User: The target is futalosine hydrolase from Sphingobacterium.

Target sequence: MNILVVAATKEEIVHSIPFLEENDVPYLISGVGMVSTTYTLTKALQTNKPDLLIQVGIGGILDTNAALGAVYQIETDEIFELGAEDRKNFISIEQLGFGKHRFTGRAPLLSKRLPEVPKAHGITVNKVHGSEESISRLLSRYNQPVVESMEGSALFFVSEQEQIPALQYRAISNYIEPRNKEMWQIGLAVKNINVFLRELLVHLL

Starting minibinder: GDEAALRWLNTKLNKHIEEVKEKYEEGGHDYIYDLAEEFYDNNEELYEDEGDYSREELIDAIADDFEFALKVHDKFYDFFLAN

Structure prediction before any mutation:
């Protein structure tokens, strides 16, 4: 099975790079954001098409009962607020008839059992939530758990377009809450996603 | 052990990032080892189940985590918390 590992930044996978290179597992540093991720991933796939895409990174979670550092599988991911406002209502681009904004990860066809981790719906944002007003609107729209990233929907979009299975995993670095909180656990989350990635690849390879 | 150590370091970084960065620039890994030793010595009970490893091996593992976490924290802290 040929796997391509995708991460927004080198720092998110640097601890895994020796293992990836030793095992001939290619990786792509896609850049931050859905525009950069869509471009770099699509371009890389024109020369080599793997059997499976695995994206790893960190994210914020909308559930304060979740453990910081915990790894989640993101099963569905959507471009947050891609659409139009009509007074108090939001109308998605899909409701307007102009395309999809929600995408589902496509599991490998001949899968071994994946490691069991909690699962979440992802949202992909251009601006990390940090105000009480914006977070209040977010809470009114989604059932928990919801995990925020800046790249996740791009992975699943390209997965659908190229018809390549894709898995997305994110370790929780922070709660989605007002920015006056100082308890982010970035180092723990990055360590945990690297430990998880190695365990996952040992299981799949 | 590892989670408690990283949470302790993150708290220190959030309160004293400029002091930690300055000392790391001056002392490199020796400073990181000193931080790891401080945590270990004040939290030995968290490592009672690690009887296969020496004190030095446990402190080295904590220090590796700390150096990694410091570099990652510096990369992402201002990006996600700047405004």

Advisor: Every structure and every effect on binding here is a model's prediction, with no assay behind it.

User: What does N10E/V72L/K75N do to the starting binder?

Advisor: It performs about the same in silico, so the start remains the running best. In binder helix 1, N10 hydrogen-bonds to target Q185, whereas E10 bonds to the backbone of target I186, G187 and L188. In helix 3, the larger L72 keeps the contact with target V190 and adds E11 and I186, while N75 nearly lets go of target E11. Gains and losses may cancel, but this design cannot separate them.

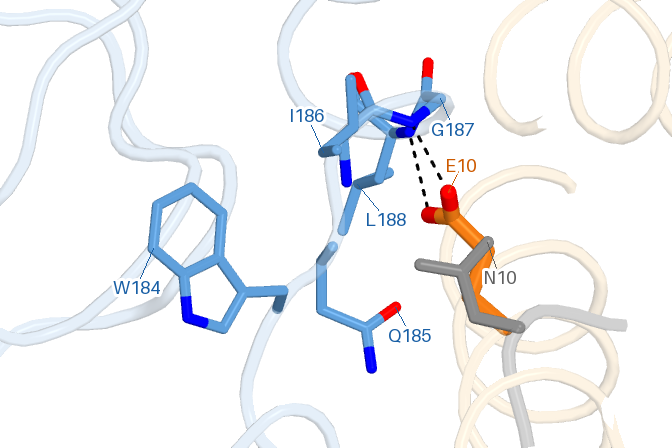
N10E beside target W184 to L188, with the old side chain gray, the new one orange and target residues blue. In every panel, a dashed line is a polar contact in that particular model; the discussion ignores those that don't recur across predictions.

User: What about N10D alone?

Advisor: This design outperforms the start in silico and becomes the running best. Binder D10 still lies against target Q185, but trades the hydrogen bond to it for bonds to the backbone of target G187 and L188. Those residues sit at the start of a helix, where exposed NH groups generally welcome a negative charge, so aspartate probably acts as a cap. Binder H73 also gains contact with target I186.

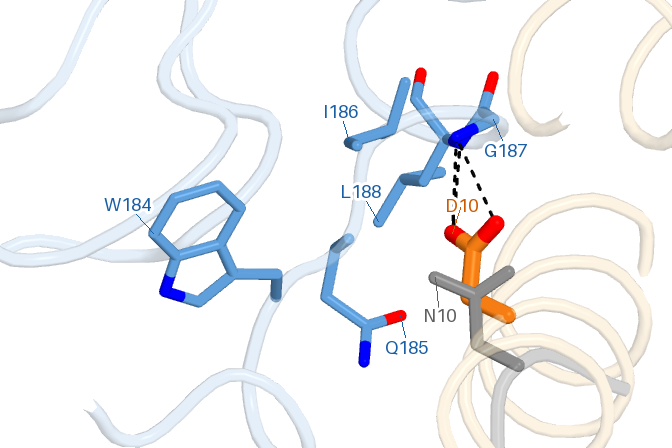
N10D with target W184, Q185, I186, G187 and L188.

User: How does R7Q fare on top of that?

Advisor: Predicted stability hardly moves, and R7 stays. Binder Q7 still rests against target Q185 and L188 but lacks arginine's hydrogen bond to the backbone of target L68. The backbone bond from binder F80 to target R179 also goes, suggesting that neither bond is essential.

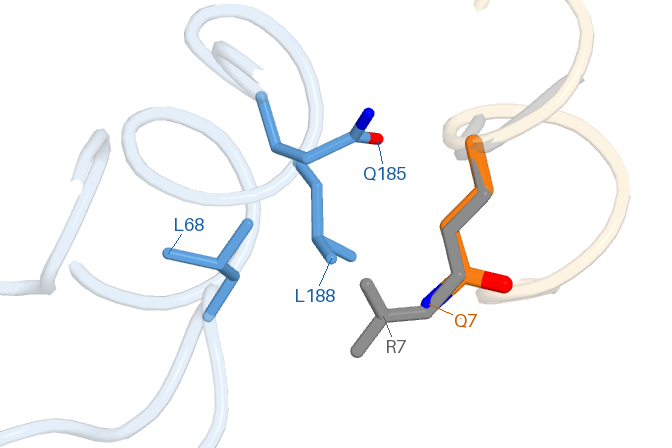
R7Q with target L68, Q185 and L188.

User: And D10Y?

Advisor: It is predicted to destabilize the complex severely, so D10 is kept. The model cannot place this binder reliably, which leaves its contacts unknown. A bulky, neutral ring is presumably a poor substitute for the small carboxylate at the backbone of target G187 and L188.

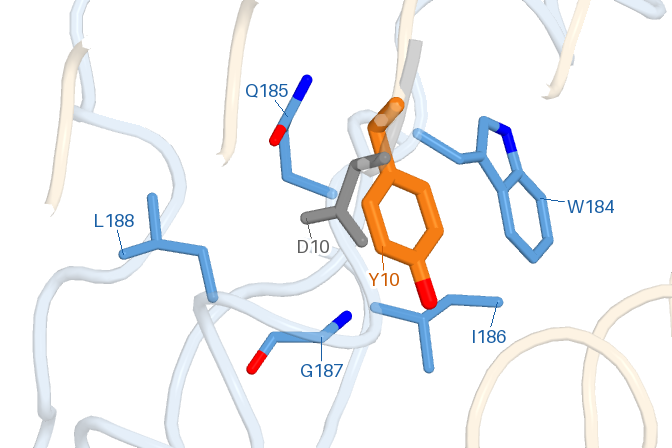
D10Y with target W184 to L188.

User: What happens with L81F, near the end of helix 3?

Advisor: The design is level with the running best in silico and is not adopted. Binder L81 touches target K181, and F81 reaches target W184 as well, but the added aromatic contact brings no evident benefit.

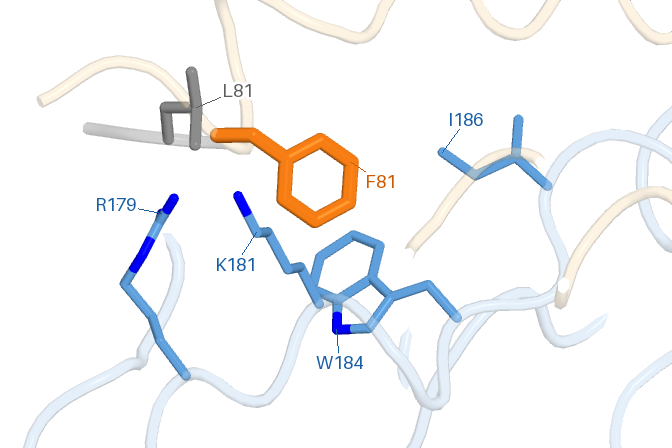
L81F with target R179, K181, W184 and I186.

User: What does T11N do in helix 1?

Advisor: It makes little predicted difference, so T11 remains. Binder T11 only grazes target E182 and Q185, while N11 hydrogen-bonds to Q185. Losses elsewhere may offset that: binder R7 and K15 no longer lean on target Q185 and E182, respectively, and binder F80 loses its bond to target R179.

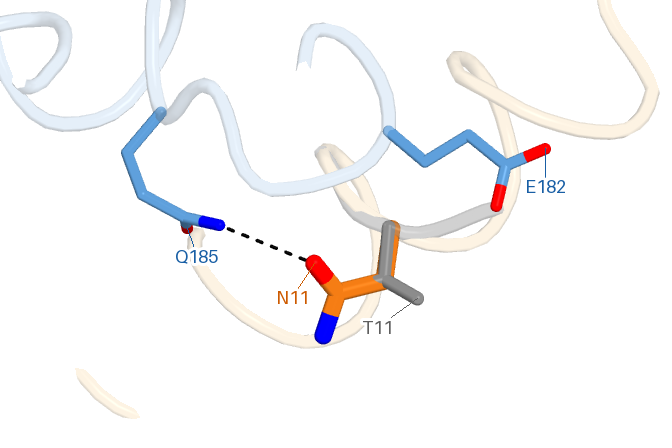
T11N with target E182 and Q185.

User: How about K75Y in helix 3?

Advisor: The computed result is roughly a tie, and the running best is unchanged. Binder Y75 keeps lysine's contact with target E11 and extends to target T9, while the bond between binder F80 and target R179 disappears. Covering more of the target does not by itself improve the prediction.

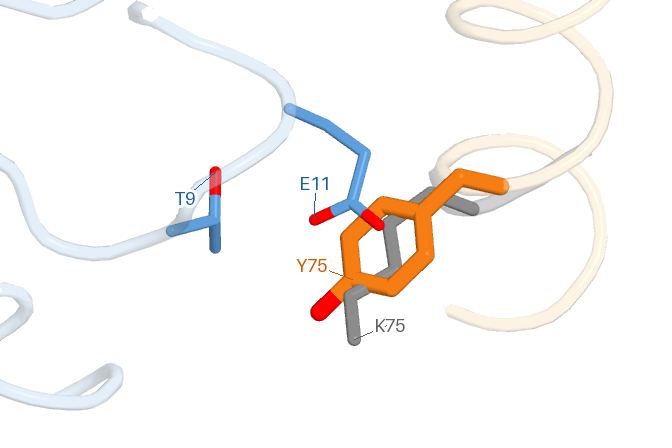
K75Y with target T9 and E11.

User: And V72N, a turn earlier?

Advisor: This design underperforms by a wide margin in silico and is dropped. Binder V72 sits against target V190, a hydrophobic pairing, and the mutant has no dependable modelled placement. A likely cause is the cost of burying a polar amide against a nonpolar surface. Leucine, also hydrophobic, is tolerated here in N10E/V72L/K75N.

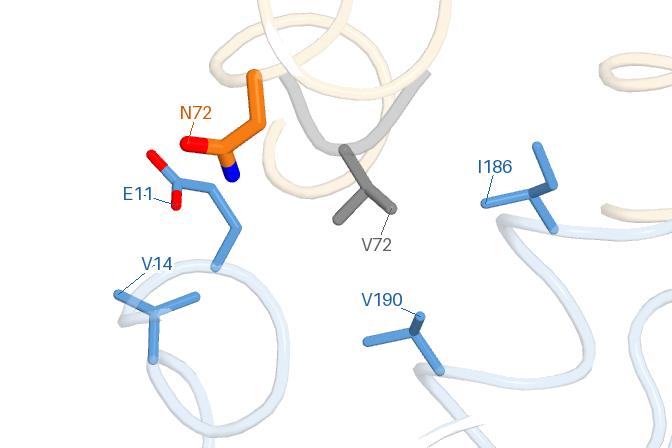
V72N laid onto the earlier design's pose, with target E11, V14, I186 and V190.

User: What comes of L6I/F68K/L81F?

Advisor: Together they are predicted to destabilize the complex, and the set is discarded. In helix 3, binder F68 spans target V14, H15, V190 and K191, whereas K68 retains only H15. Binder I6 adds target G187 to its contacts with L188 and K191, and binder F81 again adds target W184. Since L81F alone is neutral, suspicion falls on the lost ring at 68 or the altered branching at 6, but neither is isolated.

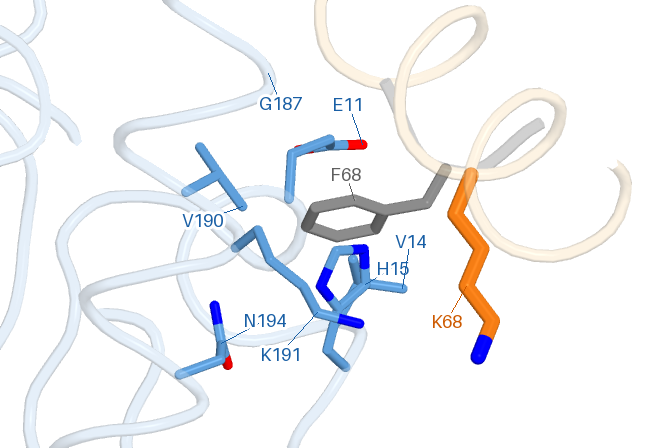
F68K with target E11, V14, H15, G187, V190, K191 and N194.

User: What about D10L?

Advisor: It underperforms the running best heavily in silico, so aspartate stays. No trustworthy arrangement of the complex emerges. Leucine branches much as aspartate does, but its side chain cannot accept hydrogen bonds, which supports the idea that the target backbone here needs a polar partner.

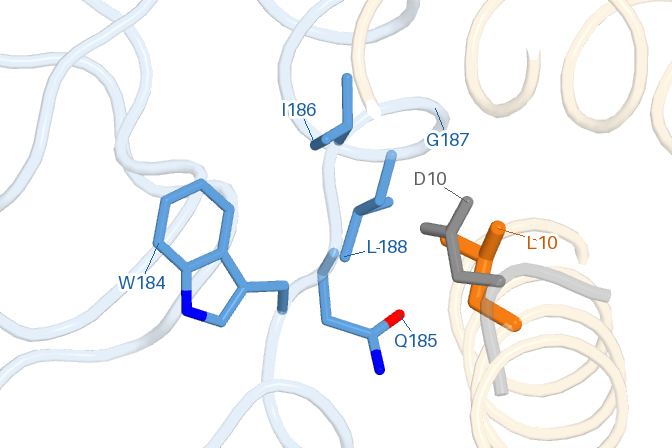
D10L with target W184 to L188.

User: How does N14S/K15E/F68I do?

Advisor: The prediction is a less stable complex, and none of these mutations is carried forward. In helix 1, binder N14 hydrogen-bonds to the backbone of target K181, E182 and W184, while the shorter S14 merely brushes M183 and W184. Binder E15 loses lysine's contact with target E182, possibly through charge repulsion. Binder I68 holds target V14 and H15 but not V190 or K191. Elsewhere, binder D65 gains contact with target K191 and binder R7 leaves target Q185. Any of the mutations could contribute to the decline.

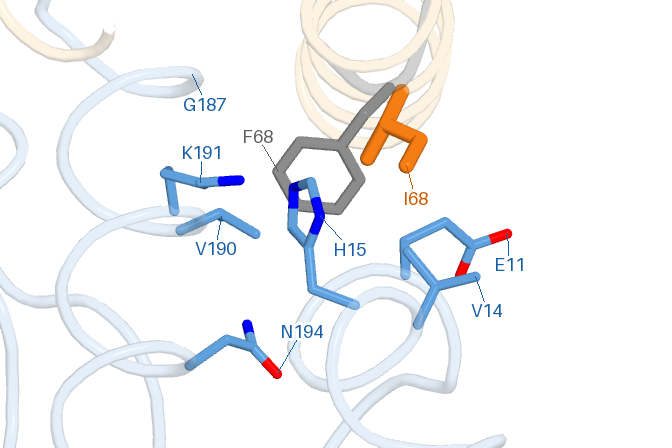
F68I with target E11, V14, H15, G187, V190, K191 and N194.

User: And K12Y/F68K/L81F?

Advisor: This combination is predicted to stabilize the complex greatly and becomes the running best. Binder position 12, in helix 1, makes no lasting contact with the target as lysine or tyrosine. Binder K68 keeps target V14 and H15 while giving up V190 and K191. Binder F81 still touches target K181, now hydrogen-bonds to it through its own backbone, and reaches target I186. Binder D65 gains contact with target K191, and binder V72 with target I186.

These contacts do not readily explain so large a gain. L6I/F68K/L81F shares two of the mutations yet underperforms, so the difference could come from adding Y12, keeping L6 or both.

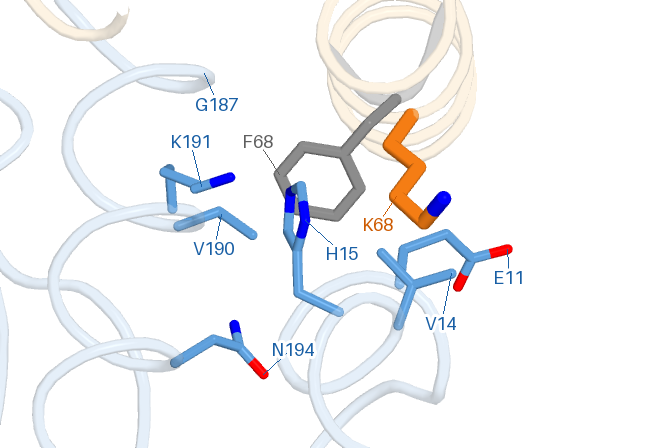
F68K with target E11, V14, H15, G187, V190, K191 and N194.

User: What does K71I do on that background?

Advisor: It outperforms the running best in silico and takes its place. Binder position 71 only skims target E11 before and after, so the contacts offer no explanation. An effect on how helix 3 sits within the binder is possible, but speculative.

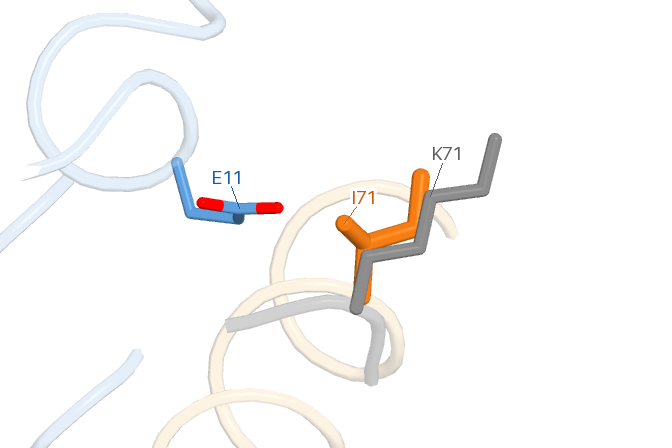
K71I with target E11.

User: How about E50D?

Advisor: Modelled stability is essentially unchanged, and E50 is retained. This binder loop position has no persistent contact with the target in either form, and the mutation preserves the charge.

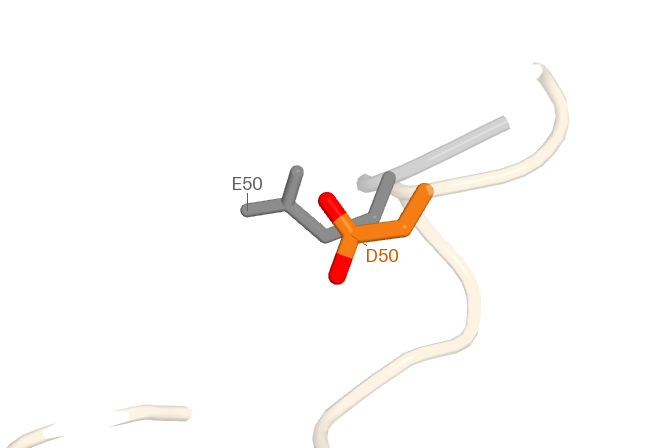
E50D, with no target residue close enough to be drawn.

User: What happens with K68N/F80S/F81Q?

Advisor: The design underperforms in silico and is set aside. Binder N68 keeps target V14 and H15 and adds a hydrogen bond to H15, while binder I71 settles against target E11. However, binder F80 loses its contact with target V128 and its backbone bond to R179, and binder F81 loses its hold on target K181 and W184. Their replacements, S80 and Q81, make only glancing contact with target R179 and K181. Losing both rings plausibly outweighs the new bond, though the mutations are not tested separately.

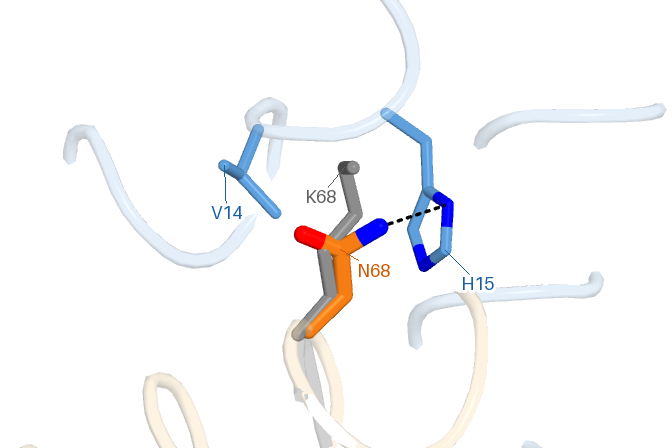
K68N with target V14 and H15.

User: Which design is best overall?

Advisor: The one carrying N10D/K12Y/F68K/K71I/L81F, which far outperforms the start in silico and has a confidently predicted interface.

Its sequence is: GDEAALRWLDTYLNKHIEEVKEKYEEGGHDYIYDLAEEFYDNNEELYEDEGDYSREELIDAIADDFEKALIVHDKFYDFFFAN

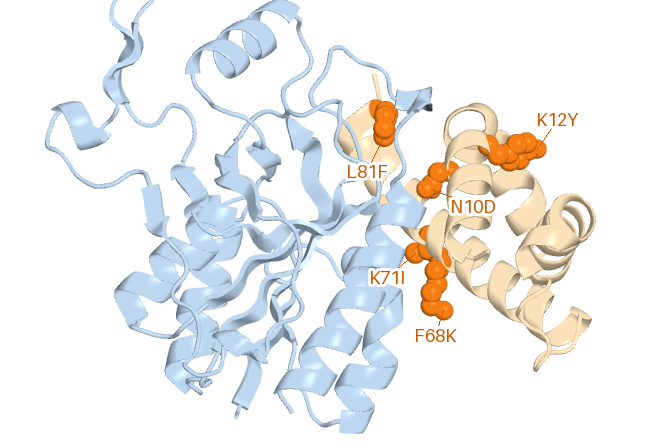
The whole final complex, with the target pale blue, the binder pale orange and side chains that differ from the start as orange spheres.

User: What does this target want from a binder?

Advisor: In binder helix 1, the predictions favor a small hydrogen-bond acceptor at position 10, best of those tried being aspartate, facing the backbone of target G187 and L188. Around it, the best design keeps L6 against target L188 and K191, and N14 bonded to the backbone of target K181, E182 and W184.

In helix 3, they favor a hydrophobic residue at 72 against target I186 and V190. An aromatic stretch follows, with binder F76 on target E12 and I186, F79 on target V32 and M150, F80 on target V128, and F81 on target K181 and W184, though no ring is individually shown to be necessary. Binder D65 forms a salt bridge with target K191, and binder position 68 can meet target V14 and H15 with phenylalanine or, in the right company, lysine. Binder I71 is favored and Y12 belongs to a favored combination, although neither does much at the interface.

The predictions argue most strongly against large or nonpolar side chains at binder position 10 and a polar one at 72. More tentatively, they discourage shortening N14 or replacing both F80 and F81 with polar residues.